# Substitutions in a minibinder against a DUF4268 domain-containing protein

The target is a DUF4268 domain-containing protein.

Target sequence: MQVIDRARDYGFLGREFLVWLWYKSQTNQGRFSLGEAGEGELWFDCRVVLQSEEEGTEKVICMGEKSNLREARFALAEYKSVTEAMLKLIIGDDEWSFTLDSTWMNFRSFKTPKVVQDNDKDPEGLFYEKFQLIEKALSAMDFIYASFIKIRLSPEWSSEELPALVKWIKKGK

Starting binder: MLFDRLNIPFLPARHVALAELLAAAEEGGEPATEEEYDEALAEFLDPEDDEELALRRYSSIFEDNPEDFEYFKKYIERLR

A model of the two together, with the target as the first chain:
């Protein structure tokens, strides 16, 4: 059975990651260690979707300039989770935007930093420059996910990280 | 593996490996080690599935840029 088909059965964990990511972003001023890329920023941007685990239940869609934290945290306190989020990644002067969903851990609506080449003159070369930029963003997100794995598998998850995350959720009420 | 040659991590495999280890730890009561995670992850990184998974991932990434997806398909053919 392919990994993609099995990932659907573990959608709760993808939602855990997105809630944790939002918490870490908000409490650490967007800053994340990105391994070889150094330090970068990751922000939840103009659209965040929250939903209960049960299919067909009511959604909360928070939209606007920077996600509306009050409304979204109220939804978290009512036991909804983040199912989809538009993210902004910043490394130095470079900025990416993309949507990450919790069920498949897929990226959509991917926007890279500007490339200097004119695509009319060398479209294949322009593709390779974009591809290198996409790889950089994917590697950054993988490193952040690896950081989540380390804390999620550690004793500190239950003793420190999860209690702090729950307090953060309640504080937004 | 194709993902190694593309230098691109594959988040769905990491996600499933973590979920399987968490389920096992709940039954056994002990936290998984990094070695146990790496072994679980290797189970889901099947070289025969790499190209299909890369195509699915990048079709989503390039959903607004189908010309770039065609270039990507040519690129991965060159890596074979």
């Amino acid at each position: 059975m392919q990994v993609i088909d099995r990932a659907r059965d573990y959608g709760f964990l993808g939602r855990e990651f997105l809630v944790w990511l939002w918490y870490k972003s908000q409490t650490n001023q967007g800053r994340f260690s990105l391994g070889e890329a150094g330090e970068g920023e990751l922000w939840f941007d103009c659209r965040v979707v929250l939903q209960s685990e049960e299919e067909g239940t009511e959604k909360v869609i928070c939209m606007g300039e920077k996600s509306n934290l009050r409304e979204a945290r109220f939804a978290l306190a009512e036991y909804k989770s983040v199912t989809e989020a538009m993210l902004k990644l910043i490394i130095g002067d470079d900025e990416w935007s993309f949507t990450l969903d919790s069920t498949w851990m897929n990226f959509r609506s991917f926007k890279t930093p500007k490339v200097v080449q004119d695509n009319d003159k060398d479209p294949e070369g322009l593709f390779y420059e974009k591809f290198q930029l996409i790889e950089k963003a994917l590697s950054a997100m993988d490193f952040i996910y690896a950081s989540f794995i380390k804390i999620r598998l550690s004793p500190e998850w239950s003793s420190e990280e999860l209690p702090a995350l729950v307090k953060w959720i309640k504080k937004g009420k | 593996m194709l993902f190694d040659r593309l230098n691109i991590p594959f988040l769905p495999a990491r996600h499933v490996a973590l979920a399987e280890l968490l389920a096992a730890a709940e039954e056994g009561g002990e936290p998984a080690t990094e070695e146990e995670y790496d072994e679980a992850l290797a189970e889901f990184l099947d070289p025969e599935d790499d190209e299909e998974l890369a195509l699915r991932r990048y079709s989503s990434i390039f959903e607004d840029n189908p010309e770039d997806f065609e270039y990507f398909k040519k690129y991965i053919e060159r890596l074979r």

Every structure here, and the effect of every sequence change, is inferred by computation rather than measured.

## Around the binder's first helix

Q: Binder Glu20 forms a salt bridge with target Arg6, Pro31 grazes target Leu153, and Arg78 bonds to target Glu124 and Tyr128. Can E20T, P31Y and R78Q together be regarded as beneficial?

A: No, they are predicted to be inconsequential, so the starting binder remains the parent sequence. Tyr31 rests on target Leu153 and Ser154, but both salt bridges disappear. Gains and losses may cancel, or these contacts may matter little.

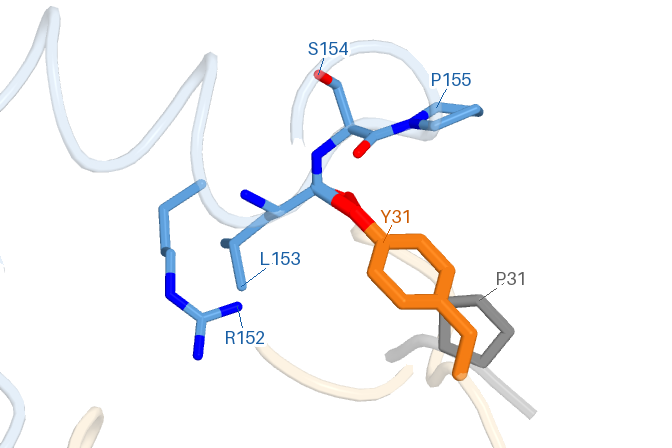
P31Y beside target Leu153 and Ser154, with the old side chain gray, the new one orange and target residues blue. Each close-up shows one of several predicted models, with close polar atoms joined by dashes; the description keeps to bonds found in a majority of the models.

Q: Binder Val16, in helix 1, sits against target Val3, Arg6, Ala7 and Tyr10. Would you expect V16W to help?

A: No, predicted engagement seems unaffected, and the parent sequence stays. Tryptophan touches the same residues, suggesting room for bulk but no reward for it.

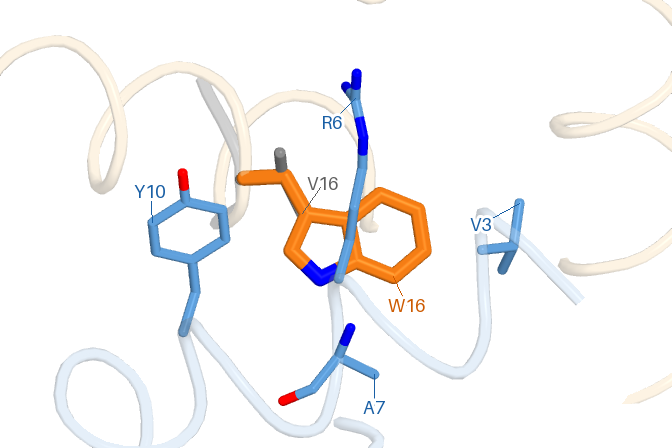
V16W with target Val3, Arg6, Ala7 and Tyr10.

Q: Neighboring binder His15 contacts target Ala7, Tyr10, Leu13 and Met105, and hydrogen-bonds to Tyr145 and the Tyr10 backbone. Would H15Q likely compromise the binder's hold?

A: Unlikely; the modelled hold tightens, and this candidate becomes the parent sequence. Gln15 touches fewer target residues but keeps Leu13 and the Tyr10 backbone bond, while binder Asn7 and Asp49 gain hydrogen bonds. A flexible amide may reach that backbone more comfortably than a rigid ring.

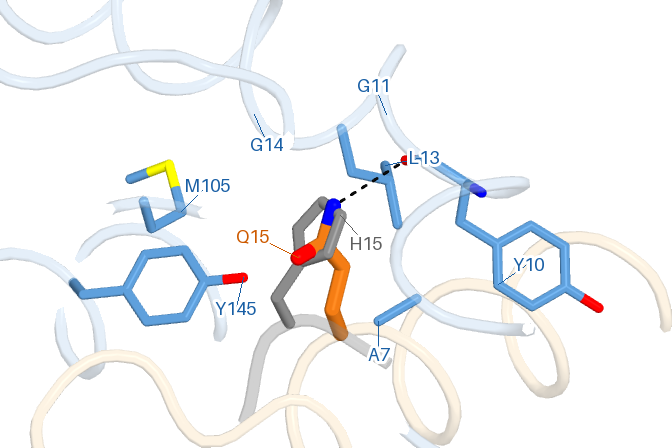
H15Q among target residues including Tyr10, Leu13, Met105 and Tyr145.

## The opening loop and its neighbors

Q: Binder Ile8, in the opening loop, has no consistent target contact. Does I8E strengthen or weaken the predicted complex?

A: It weakens it and is dropped. Glu8 finds no partner either, yet the binder shifts, and its Asn7 and Pro9 lose contacts. Direct contacts do not explain this; perhaps the charge disturbs the loop's shape.

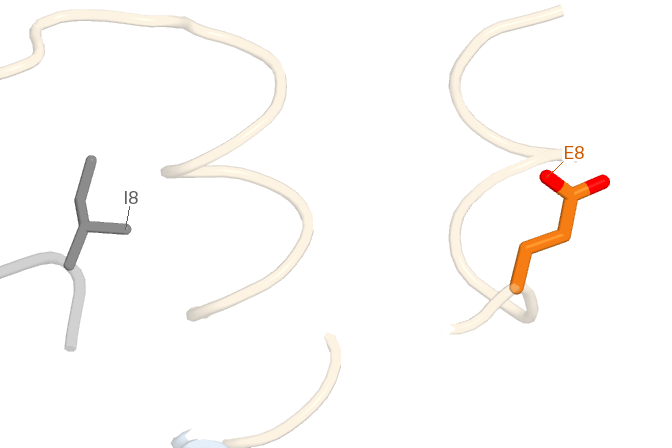
I8E, with no target residue near enough to be drawn.

Q: Binder Leu18, in helix 1, nestles among target Leu13, Ile149, Arg152 and Leu153. Asp49, in helix 3, touches target Ile4 and bonds to the Met1 backbone. Should I expect L18F with D49S to boost binding?

A: No, expect a steep decline in predicted binding; the parent sequence stands. Phe18 retains only target Ile149 and Leu153, and Ser49 loses steady contact. The ring may fit poorly where branched leucine fits well, but either substitution could be responsible.

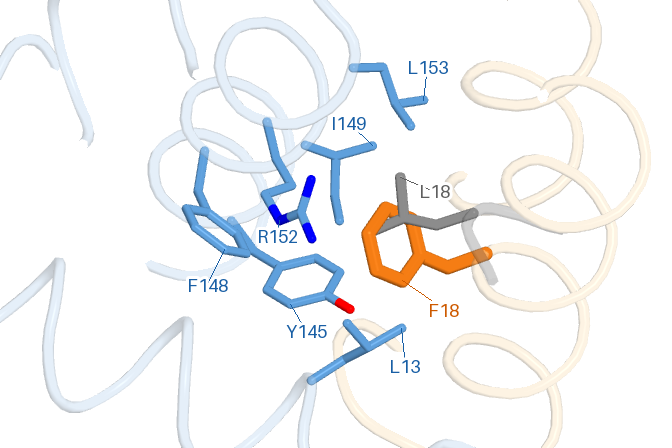
L18F near target Leu13, Ile149, Arg152 and Leu153.

Q: Binder Arg14, in helix 1, pairs with target Asp142 and lies along Tyr145 and Ile149. Choose one label for R14M: beneficial, detrimental or neutral.

A: Detrimental in the prediction, so arginine stays. The binder moves, and Met14 lies against target Met105 and Tyr145. Methionine supplies a long nonpolar chain but no salt bridge, so positive charge probably helps position the helix.

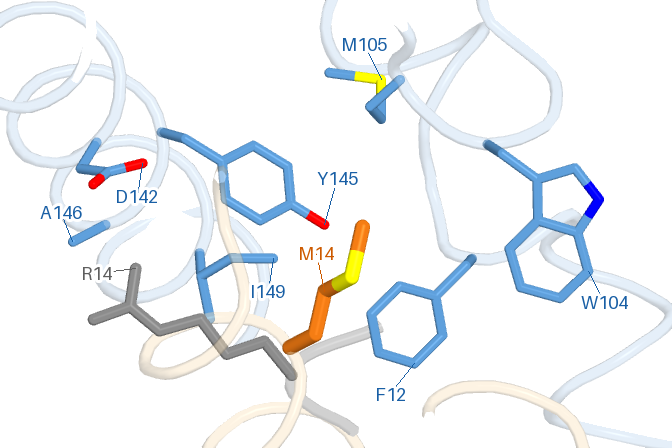
R14M with target residues including Met105, Asp142 and Tyr145.

Q: Binder Pro9 touches target Phe107, Leu138 and Asp142; Leu22 touches target Arg152 and Leu153; Ser60 bonds to the target's Phe107 backbone. Can P9I, L22F and S60I be regarded as beneficial?

A: No, they are predicted to be detrimental and are discarded. Ile9 loses steady contact, Phe22 keeps only target Arg152, and Ile60 trades its hydrogen bond for contact with target Asn106 and Arg108. Binder Phe10 also leaves target Phe17, Leu100 and Met105. Proline's rigidity may hold that ring in place, though no substitution is isolated.

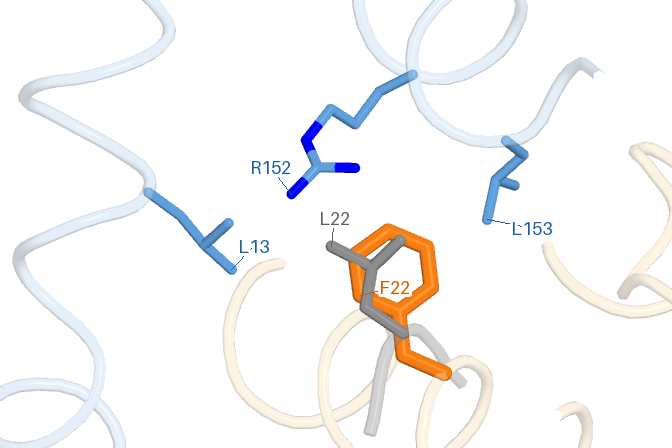
L22F beside target Leu13, Arg152 and Leu153.

## Across the binder's helices

Q: Binder Val16 now touches target Arg6, Ala7 and Tyr10, while Phe72, in helix 4, meets target Phe127 and Phe131. Would you expect V16T with F72L to help?

A: No, the pair should greatly hinder modelled engagement and is not kept. The binder shifts and Thr16 disengages, while Leu72 still reaches both target rings. Since tryptophan is tolerated at 16, polarity there may be the trouble, though losing the aromatic ring at 72 could also matter.

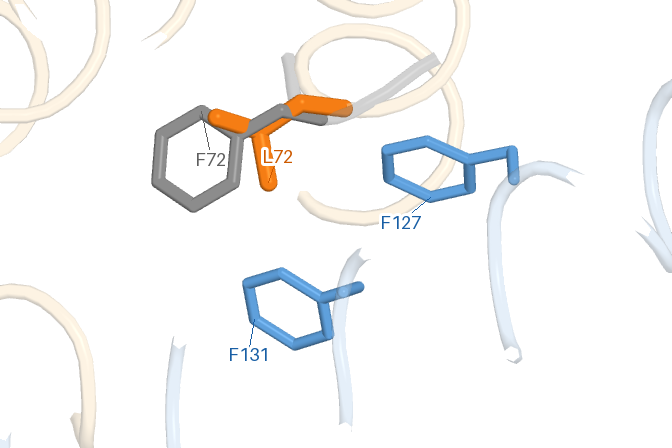
F72L against target Phe127 and Phe131.

Q: Binder Leu11 has no steady target partner, Arg14 pairs with target Asp142, and Glu63, in a loop, bonds to the target's Ser109 backbone. Would L11Q, R14K and E63D likely compromise the hold?

A: Unlikely; the predicted hold tightens, making this the parent sequence. Gln11 remains unengaged, Asp63 keeps the backbone bond, and Lys14 keeps the salt bridge, preserving the charge that methionine lacks. Binder Asn7 gains a hydrogen bond to target Ser139. The credit cannot be divided.

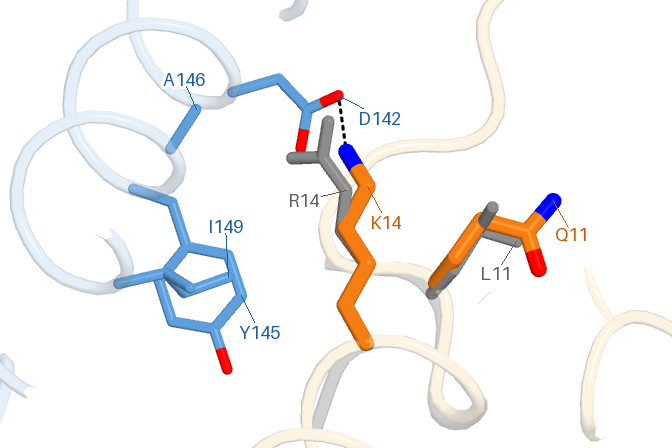
R14K and L11Q near target Asp142, Tyr145 and Ile149.

Q: Binder Phe44, in helix 2, touches target Arg6, and Phe62, in helix 3, touches target Phe127 and Ile134. Do F44W and F62Y strengthen or weaken the predicted complex?

A: They strengthen it, and both enter the parent sequence. Trp44 covers target Gln2, Val3 and Arg6, while Tyr62 keeps its partners. Binder Asp49 and Glu52 settle against target Met1. The broader tryptophan ring is a plausible cause, but it is not tested alone.

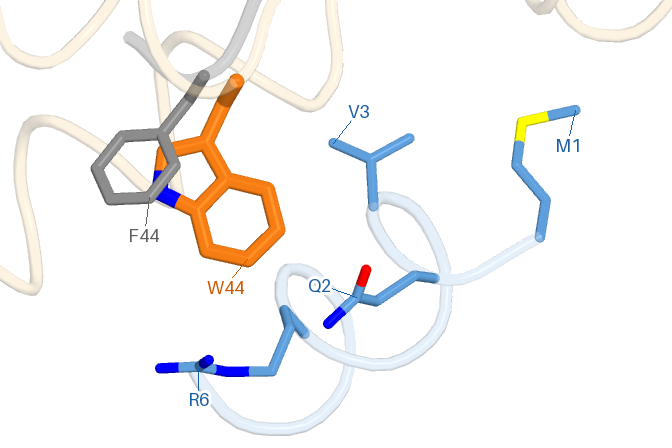
F44W with target Met1, Gln2, Val3 and Arg6.

## The start of helix 1

Q: Binder Pro12 only brushes target Val3, Ile4 and Ala7, and Ala32, in a loop, brushes target Leu153. Should I expect P12D with A32S to boost binding?

A: No, expect a large predicted decline; neither is retained. The binder repositions, with Asp12 against target Tyr145 and Ile149 and Ser32 out of steady contact. Binder Pro9 and Phe10 lose hydrophobic partners. Proline may matter more for shaping the helix's start than for touching the target.

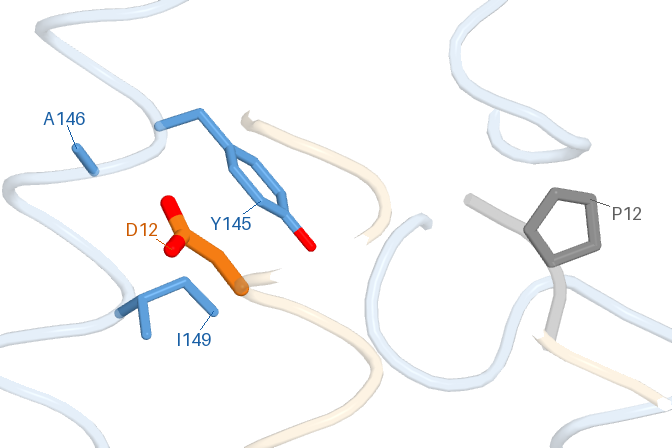
P12D beside target Tyr145, Ala146 and Ile149.

Q: Binder Pro12 and Ala32 keep those light contacts, and Leu18 sits among target Leu13, Ile149, Arg152 and Leu153. Is P12L with L18K and A32V beneficial, detrimental or neutral?

A: Strongly detrimental in the model, leaving the parent sequence unchanged. The binder shifts, Leu12 lands on target Tyr145, Ala146 and Ile149, and Lys18 and Val32 lack steady partners. Similar displacement with aspartate or leucine at 12 points toward the missing proline. However, both candidates also alter Ala32, and lysine is ill suited to the largely nonpolar site at 18.

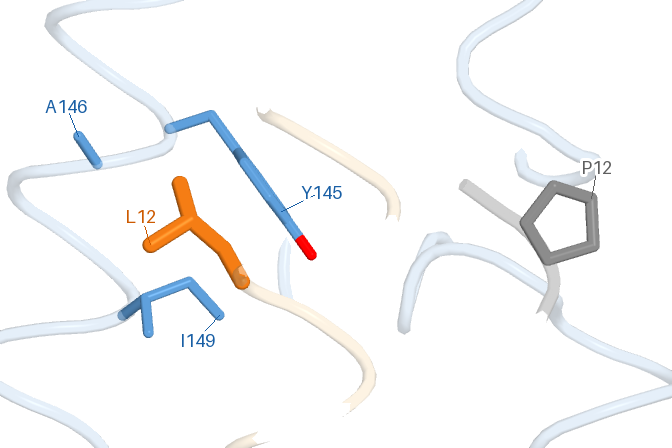
P12L beside target Tyr145, Ala146 and Ile149.

Q: Binder Gln15 now bonds to the backbones of target Ala7 and Tyr10 and contacts the Tyr10 and Leu13 residues. Can Q15S be regarded as beneficial?

A: No, it is predicted to be highly detrimental, and glutamine stays. The binder shifts, and Ser15 keeps only target Tyr10, now bonding through its own backbone. Serine is probably too short to reach the target backbone as histidine and glutamine do.

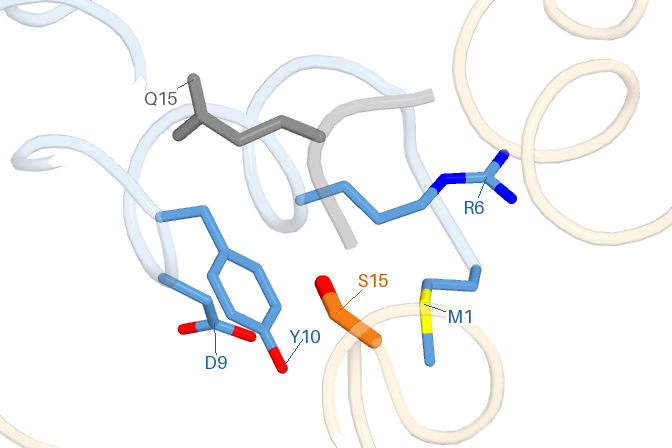
Q15S near target Arg6, Asp9 and Tyr10.

## Contacts along the target's helices

Q: Binder Asp49 rests against target Met1. Would you expect D49K to help?

A: No, it should severely hinder predicted engagement and is set aside. Lys49 merely grazes target Gln2, while binder Trp44 loses Gln2 and Leu53 loses Met1. An acid may suit the positive amino terminus of the modelled target chain, which would also fit the decline in the candidate carrying D49S.

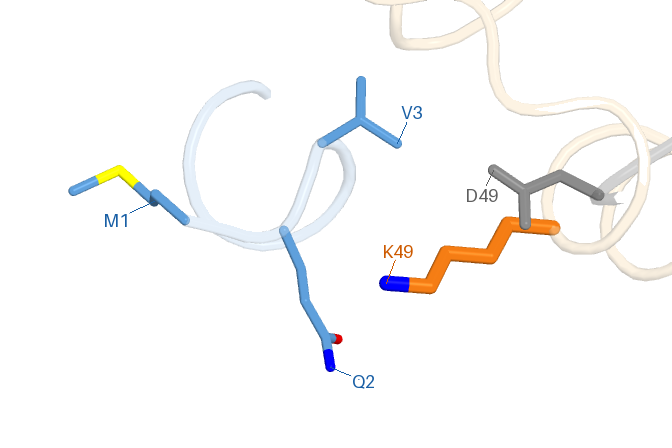
D49K near target Met1, Gln2 and Val3.

Q: Binder Ala19 touches target Tyr10. In helix 4, Asp68 touches target Phe127 and pairs with Lys130, while Arg78 bonds to target Glu124 and Tyr128. Would A19F, D68Y and R78M likely compromise the hold?

A: Yes, the predicted hold is badly compromised, and the parent sequence stands. Phe19 spreads across target Tyr10, Phe12 and Leu13, but binder Gln15 loses both backbone bonds. Tyr68 and Met78 give up the salt bridges. An earlier candidate loses Arg78 without apparent cost, so crowding at 19 or the lost charge at 68 seems likelier to be the cause.

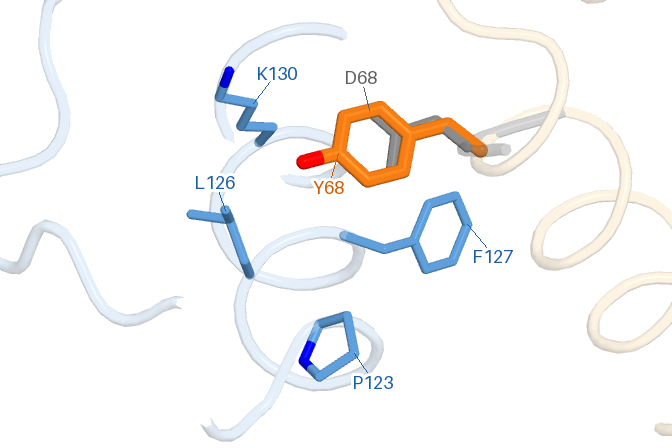
D68Y with target Pro123, Leu126, Phe127 and Lys130.

## The overall best design

The best candidate carries L11Q, R14K, H15Q, F44W, F62Y and E63D. It is predicted to engage far better than the starting binder, with a confidently modelled interface.

Final binder: MLFDRLNIPFQPAKQVALAELLAAAEEGGEPATEEEYDEALAEWLDPEDDEELALRRYSSIYDDNPEDFEYFKKYIERLR

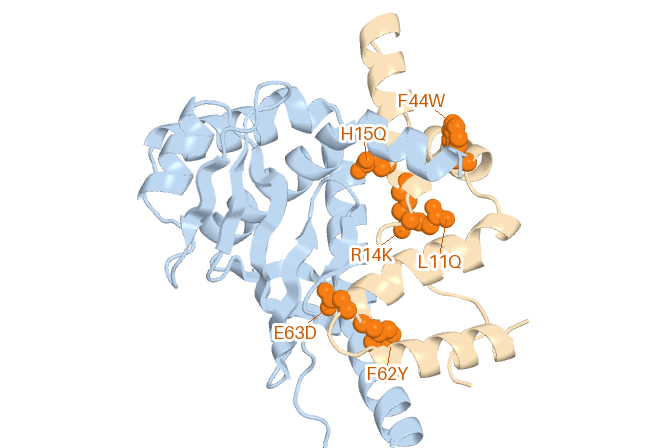
The final complex, with the target pale blue, the binder pale orange and side chains that differ from the start as orange spheres.

## What this target wants from a binder

The predictions favor nonpolar coverage of several target patches. Binder Phe10 sits among target Phe17, Leu100, Met105, Phe107, Met141 and Tyr145. Binder Leu18 and Leu22 cover target Leu13, Arg152 and Leu153, and Trp44 covers target Gln2, Val3 and Arg6. Binder Ile61, Tyr62, Tyr71, Phe72 and Tyr75 line the surface around target Phe127, Phe131 and Ile134, though none is varied alone.

Among polar positions, the predictions favor glutamine at binder position 15 to reach the target backbone, a positive charge at 14 near target Asp142, and aspartate at 49 near target Met1. Binder Ser60 and Asp63 add hydrogen bonds to the backbone of target Phe107 and Ser109.

Single substitutions argue against glutamate at 8, methionine at 14, serine at 15 and lysine at 49. Combined substitutions argue, less certainly, against replacing Pro9, Pro12 or Leu18, and against polarity at 16 or bulk at 19.